The target is a nucleotidyltransferase family protein from Lactobacillales, or possibly one domain of it.

Target sequence: MSALCHTLGSITQSVWNALFHQTPGYGISDVDIVYYDPDLSVAKEAATQEKIAQQLAGNQYTIDVKNEARVHLWYAQRFGKTITPYQSTEDAISTWPTTATALGVYIDENARLQAFAPYGLNDLFMGIVRPNKKLITAAVYQAKAHKWQQKWPDLTVVDW

Starting design, a 64-residue minibinder: MDTLIVDSDEDFEFIYESDNHKVRVEYFIVDDDDEPEERLVFSFNNGRVIEIILINGILFMYHS

The predicted pose of the binder on its target:
């Protein structure tokens, strides 16, 4: 099993809280953790989910753990679009919905802290929501941006 | 837009700044023979801080 990666819901929303003077934790209900393991077994993904949920027991968040190597197996059923398999966590991060939210912070195979932001951190730190059109559709982007802007009204949302 | 990759071999610091926002990004290792810590810290000009800390193979995030 490669690196565990903290993603969108805990890091980027925490930054928005800091930028826009909300309390820590405001608007955050889910923590999404991703990793990349060529072993596509559902049972191993479920075991990884249970292990991480136990390590974080007592937290207030819903913990969701996904093997990015498996995303192509379920993506079409959920989102109506077939994708080619990702080849790494970084490959997956590069397709995430917006430039600001395409950020992963994780532990690499050498047990060291890594961070990957393929589009940089400027949009995140300046409160700009800009579509990353590699995978997400206009309708889904507009819905996400609208929901975020209700929670953080001062976000600058770039039109599709 | 420039890709960011954090290489944890060296301490570093970047500043992101516009008319409205200034964020300092720092990476450093707190050297403790038993429990070394790696820290990635976002410091905002309004005094808020977000710290991402790796200690004993576990990532923590603290924010003020």

All structures and binding effects described here are inferred by computation, and none has been observed in an experiment.

The starting binder lays five strands against the target. Its F42, F44, I50, I52, L54 and L59 cover a largely hydrophobic surface that includes target I11, V15, L19, V105, I107 and L113. Binder Y16, V23 and V25 gather around target F125, while binder E38 forms a salt bridge with target R112. The binder's N-terminal tail runs along the target from R112 to L121, making several backbone hydrogen bonds. Each mutant below changes the binder and is compared with the best design so far.

What does T3H+N46H do to the starting design?

Result: The mutant is far less likely to bind, by the model, and has no reliable pose. Binder T3 originally hydrogen-bonds to the backbone of target P118, and binder N46 to target H21 and the backbone of A18. Bulkier histidine rings may not reproduce these close polar contacts.

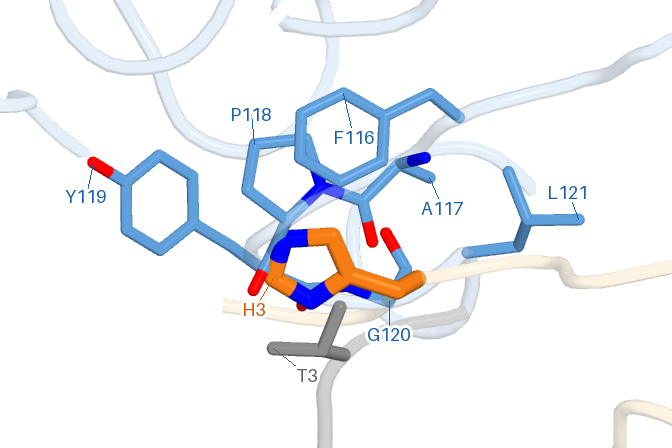
T3H overlaid on the earlier pose near target P118 and Y119, with the old side chain gray, the new one orange and target residues blue. The close-ups each come from a single predicted structure, whose polar contacts are dashed; the text follows the consensus of the predictions, so the two can differ.

How does D2E+H21I+E38Q fare?

Result: It ranks much lower, and the model cannot place it with confidence. E38Q removes the charge that pairs with target R112, while H21I reshapes a side chain resting on target L19 and M126. Binder D2 bonds to target G120 through its backbone, which glutamate could in principle also do.

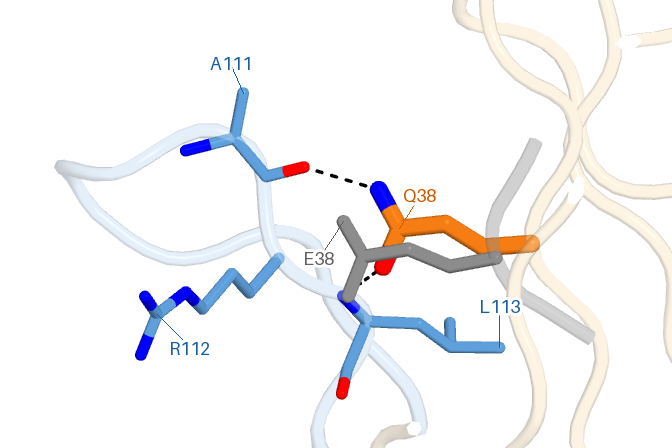
E38Q beside target A111, R112 and L113.

What happens with V6Q+E17R?

Result: The pair is predicted to be strongly deleterious, leaving the pose uncertain. V6Q makes a hydrophobic contact with target A115 polar, and E17R reverses a charge that only grazes target M126. These modest contacts do not explain so large a drop.

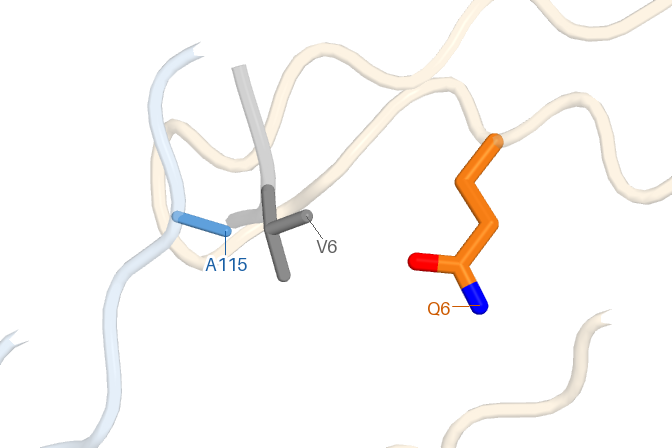
V6Q overlaid on the earlier pose beside target A115.

What about H21M+E38Q+H63V?

Result: This is expected to reduce affinity sharply, and no dependable pose emerges. The binder gives up the histidines lying against target L19, M126 and P24, along with the charge facing target R112. The lost charge is a suspect, but either histidine could matter too.

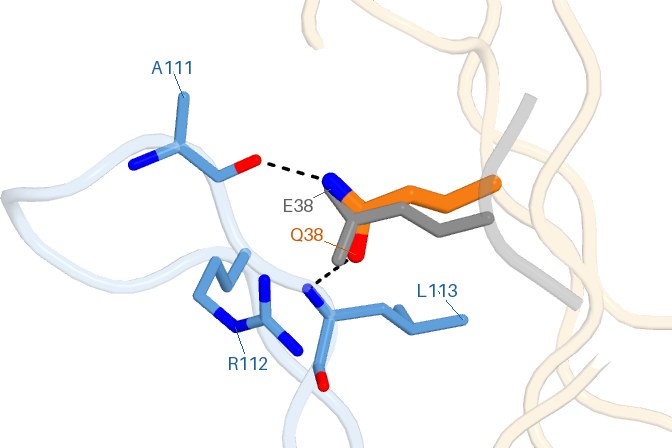
E38Q with target A111, R112 and L113 around it.

Where does Y27L+E38D+F44M rank?

Result: Far lower, with no trustworthy placement on the target. Leucine cannot make binder Y27's hydrogen bond to target R112, and aspartate keeps the charge of E38 but has less reach. F44M also trades the flat ring on target V15, A18 and L19 for a flexible chain.

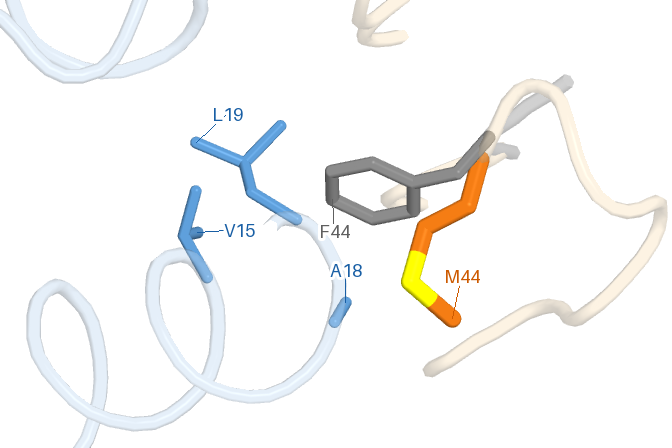
F44M overlaid on the earlier pose by target V15, A18 and L19.

What is the effect of S8L+F44D?

Result: By the model, binding becomes much less likely and the pose is unresolved. S8L removes a hydroxyl able to bond with target R112. F44D puts a charge where a ring covers target V15, A18 and L19, and burying it there would probably be costly.

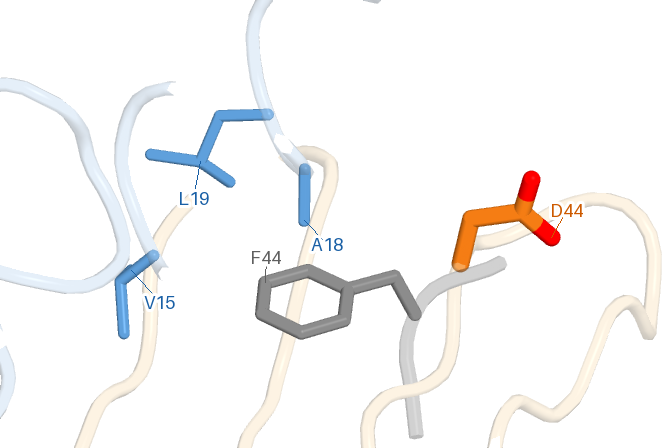
F44D overlaid on the earlier pose by target V15, A18 and L19.

How does Y16L+R48Y compare?

Result: It ranks far lower. Binder L16 still meets target L121 and F125 but no longer reaches N122. Binder Y48 lies on target N17, A18 and P24, without the arginine's hydrogen bond to the Q22 backbone. Target F125 exchanges binder V25 for F44, and binder D9 gains a salt bridge to target R112, which apparently does not compensate. None of the changes tried up to here is kept.

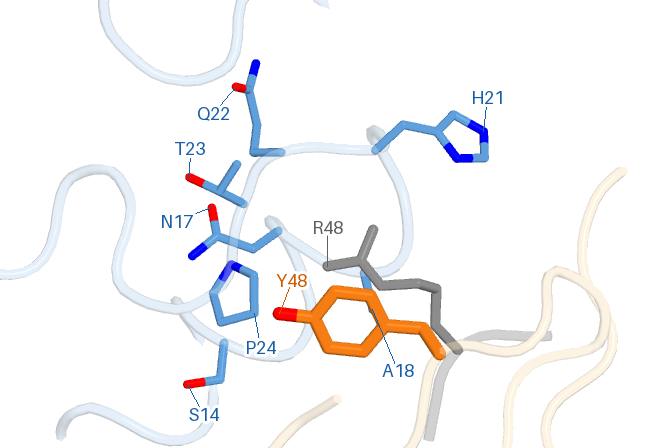
R48Y among target N17, A18, Q22 and P24.

What does V6P+L59I+H63E do?

Result: It is expected to enhance affinity, and it becomes the best design so far, with all three changes carried forward. Binder E63 stays against target P24 and adds a hydrogen bond to S14, whose hydroxyl suits a carboxylate. Binder I59 keeps the leucine's contacts, including target V105, I107 and L113.

Proline has no backbone NH to donate, and binder P6 lets go of target A115. The tail realigns: binder D2 pairs with target A117 instead of G120, and binder T3 leaves target P118. Either the new alignment or the bond to S14 could underlie the gain.

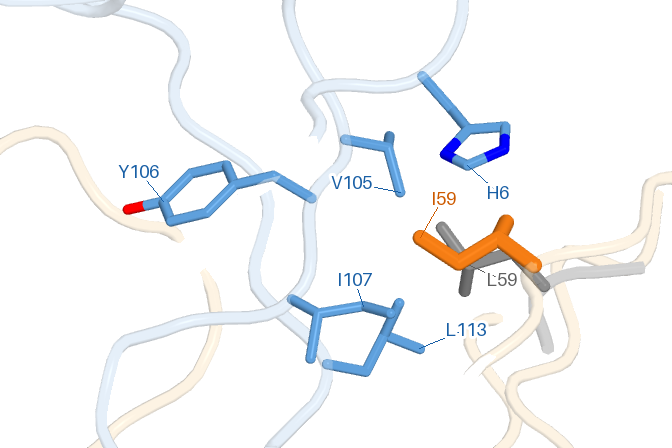
L59I against target H6, V105, Y106, I107 and L113.

What follows from T3R+F12K?

Result: The pair is predicted to be beneficial, so both changes are kept and this is now the best design so far. Binder T3 only rested on target Q114. The long, positive arginine retains that contact, forms salt bridges with target E90 and E109, and hydrogen-bonds to Y106. Binder position 12 has no lasting contact before or after, so R3 is the likelier cause, although it is not tested alone.

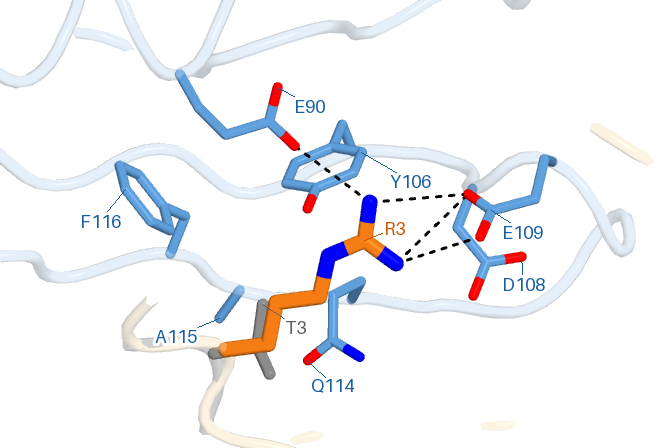
T3R near target E90, Y106, E109 and Q114.

How does the binder respond to E17K+E38Q?

Result: The mutant ranks lower and is dropped. Binder Q38 hydrogen-bonds to the backbone of target A111 and L113, but being neutral it loses the salt bridge to R112. With binder position 17 off the interface, that charge pair is the more direct explanation.

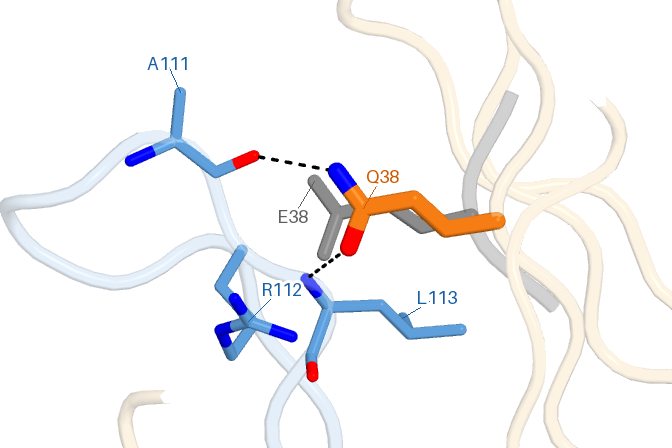
E38Q next to target A111, R112 and L113.

What comes of L4I+I5T+P36E?

Result: These changes are expected to reduce affinity and are not kept. Binder I4 loses its contact with target A117 and its backbone bond to Q114. Binder T5 makes polar contacts but stops packing against target L113, while position 36 stays clear of the target. Binder R3 also loses target E109, suggesting a less well seated tail despite new bonds from binder D19 to target N122.

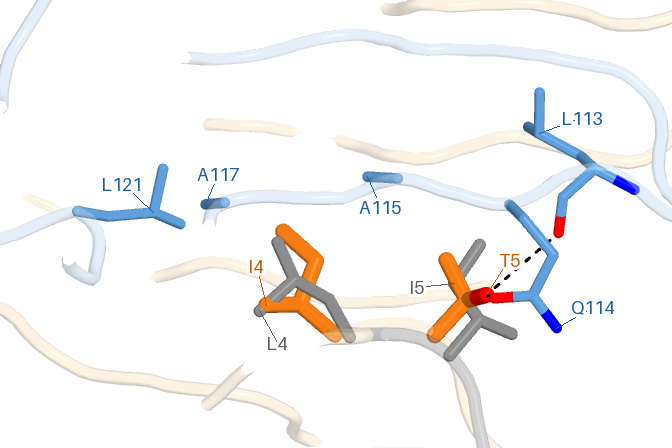
L4I and I5T along target L113, Q114, A115, A117 and L121.

What does the model make of Y16V+E17K?

Result: It judges the mutant less likely to bind, so neither change stays. Binder Y16 lies on target L121 and F125, whereas valine seems too short to reach them. K17 again makes no lasting contact. Together with the mutant containing Y16L, this suggests that a large ring suits binder position 16.

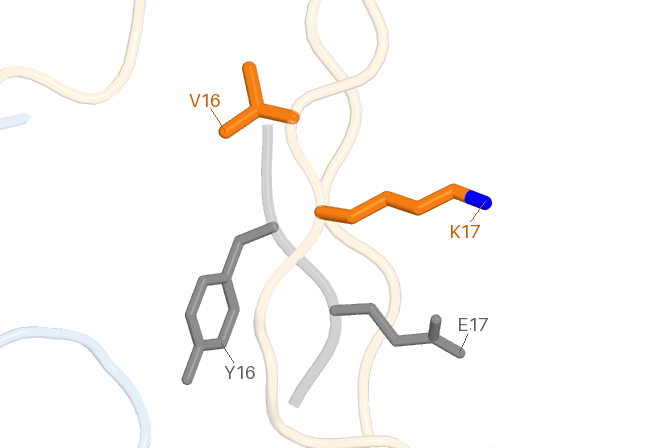
Y16V and E17K, with the old binder overlaid on the new pose and no target residue close enough to draw.

How does D2E+E38Q+I50V turn out?

Result: It is predicted to be deleterious and is set aside. Binder E2 loses the backbone pairing with target A117, Q38 again lacks the salt bridge to target R112, and the smaller V50 no longer reaches target V15. Binder R3 also parts from target E90. Any of these losses could outweigh the new bonds from binder E63 to target N17 and G25.

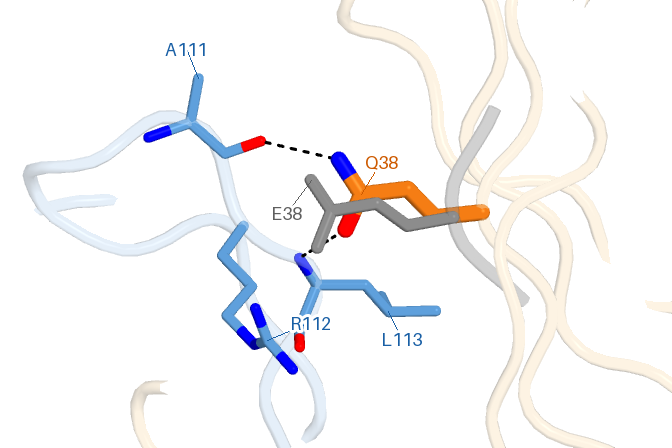
E38Q facing target A111, R112 and L113.

What is the outcome of R3Q+L54F+I59V?

Result: The mutant ranks lower and is not carried forward. Neutral Q3 loses all the arginine's contacts, and backbone bonds from binder D2 and L4 disappear too. Binder F54 keeps target I107 and L113 but loses R112. The shorter V59 touches target H6 and I107 but gives up V105, Y106 and L113, so both tail and hydrophobic core appear less well anchored.

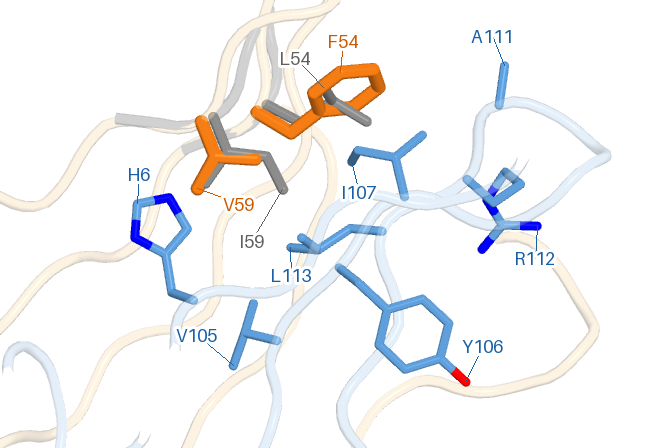
I59V and L54F near target H6, V105, I107, R112 and L113.

What happens with I5T+D11I+P36E?

Result: Binding is less likely, by the model, and the changes are discarded. Binder positions 11 and 36 make no lasting contacts. T5 again trades packing on target L113 for hydrogen bonds, and binder R3 again loses target E109. The repeat hints that a hydrophobic residue at position 5 helps position the tail.

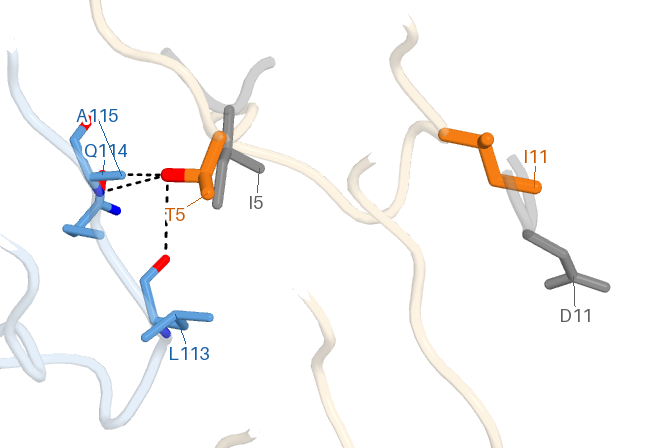
I5T and D11I, shown with target L113, Q114 and A115.

Where does R3K+L4Y+E38K stand?

Result: It is expected to reduce affinity greatly and is rejected. The pose shifts, and binder K3, though still positive, lies by target F116 and P118 without reaching E90 or E109. The bulky Y4 rests on target F116, losing the leucine's backbone bonds and packing. Binder K38 replaces an attraction to target R112 with a probable repulsion.

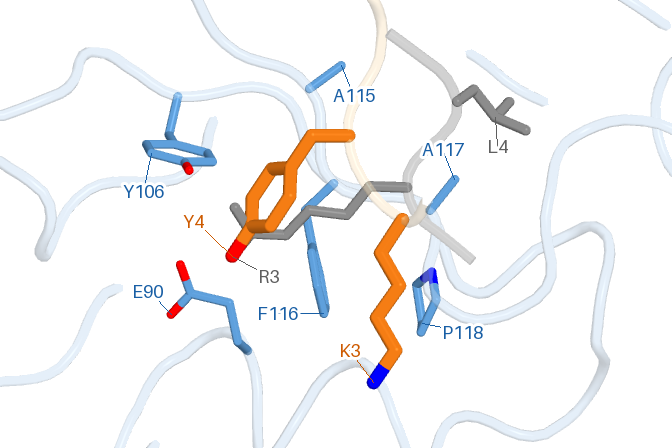
R3K and L4Y, with the old binder overlaid on the new pose, near target E90, Y106, A115, F116 and P118.

What does M1L+I5P+I59T do?

Result: The combination is predicted to be deleterious and is not adopted. Binder L1 leaves target F116, and P5 loses both the backbone bond to target Q114 and the packing on L113. The small, polar T59 retains only target I107, probably leaving this hydrophobic patch poorly covered.

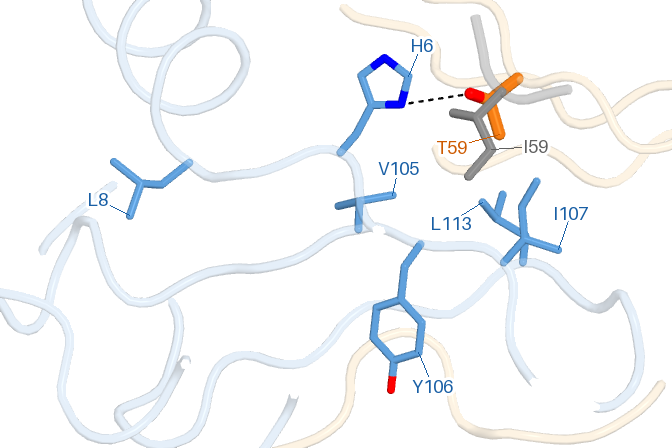
I59T near target V105, Y106, I107 and L113.

How does Y27F+L40F compare?

Result: It ranks lower and is dropped. Without its hydroxyl, binder F27 loses the hydrogen bond to target R112 and rests on L113. Binder F40 packs against target V105 and A115, where leucine made only glancing contacts, but binder L4 loses a backbone bond to target Q114. The added packing apparently does not repay the lost bonds.

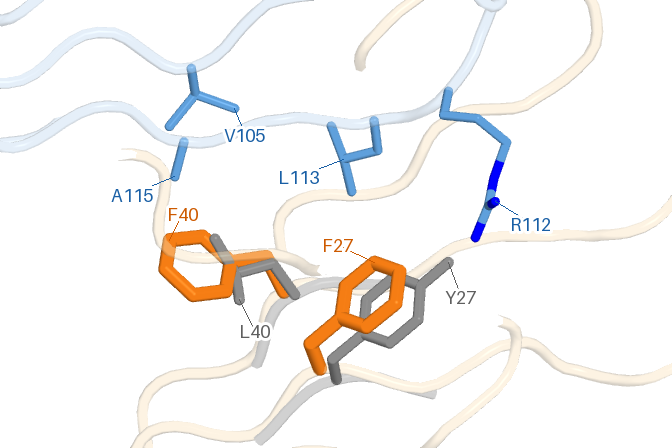
L40F and Y27F near target V105, R112, L113 and A115.

The best design overall is the starting binder with T3R+V6P+F12K+L59I+H63E. It ranks higher than the start, and its interface is modelled with confidence.

Final sequence: MDRLIPDSDEDKEFIYESDNHKVRVEYFIVDDDDEPEERLVFSFNNGRVIEIILINGIIFMYES

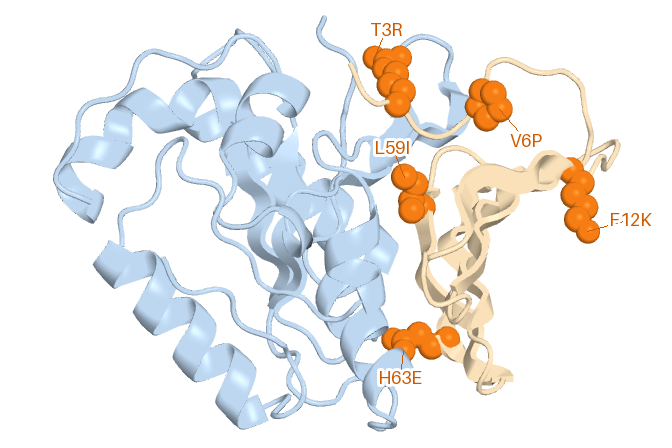
The whole final complex, with the target pale blue, the binder pale orange and side chains that differ from the start as orange spheres.

Every mutant combines changes, so the preferences at single positions are inferences. The predictions favor a broad hydrophobic face on the binder: Y16 on target L121 and F125, F42 and F44 over target V15, and I50, I52, L54 and I59 across target V15, I11, V105, I107 and L113. They also favor a tail paired with the target from Q114 to A117, with hydrophobic side chains at binder L4 and I5 and proline tolerated at position 6.

Around this core, the predictions favor matched polar partners: binder R3 for target E90 and E109, binder E38 and Y27 for target R112, binder N46 and R48 for the target backbone at A18 and Q22, and binder E63 for target S14. They argue against neutralizing, shortening or reversing the charge at binder position 38, shrinking the side chains at 16, 50 or 59, placing polar residues at 5, 44 or 59, and putting proline at 5.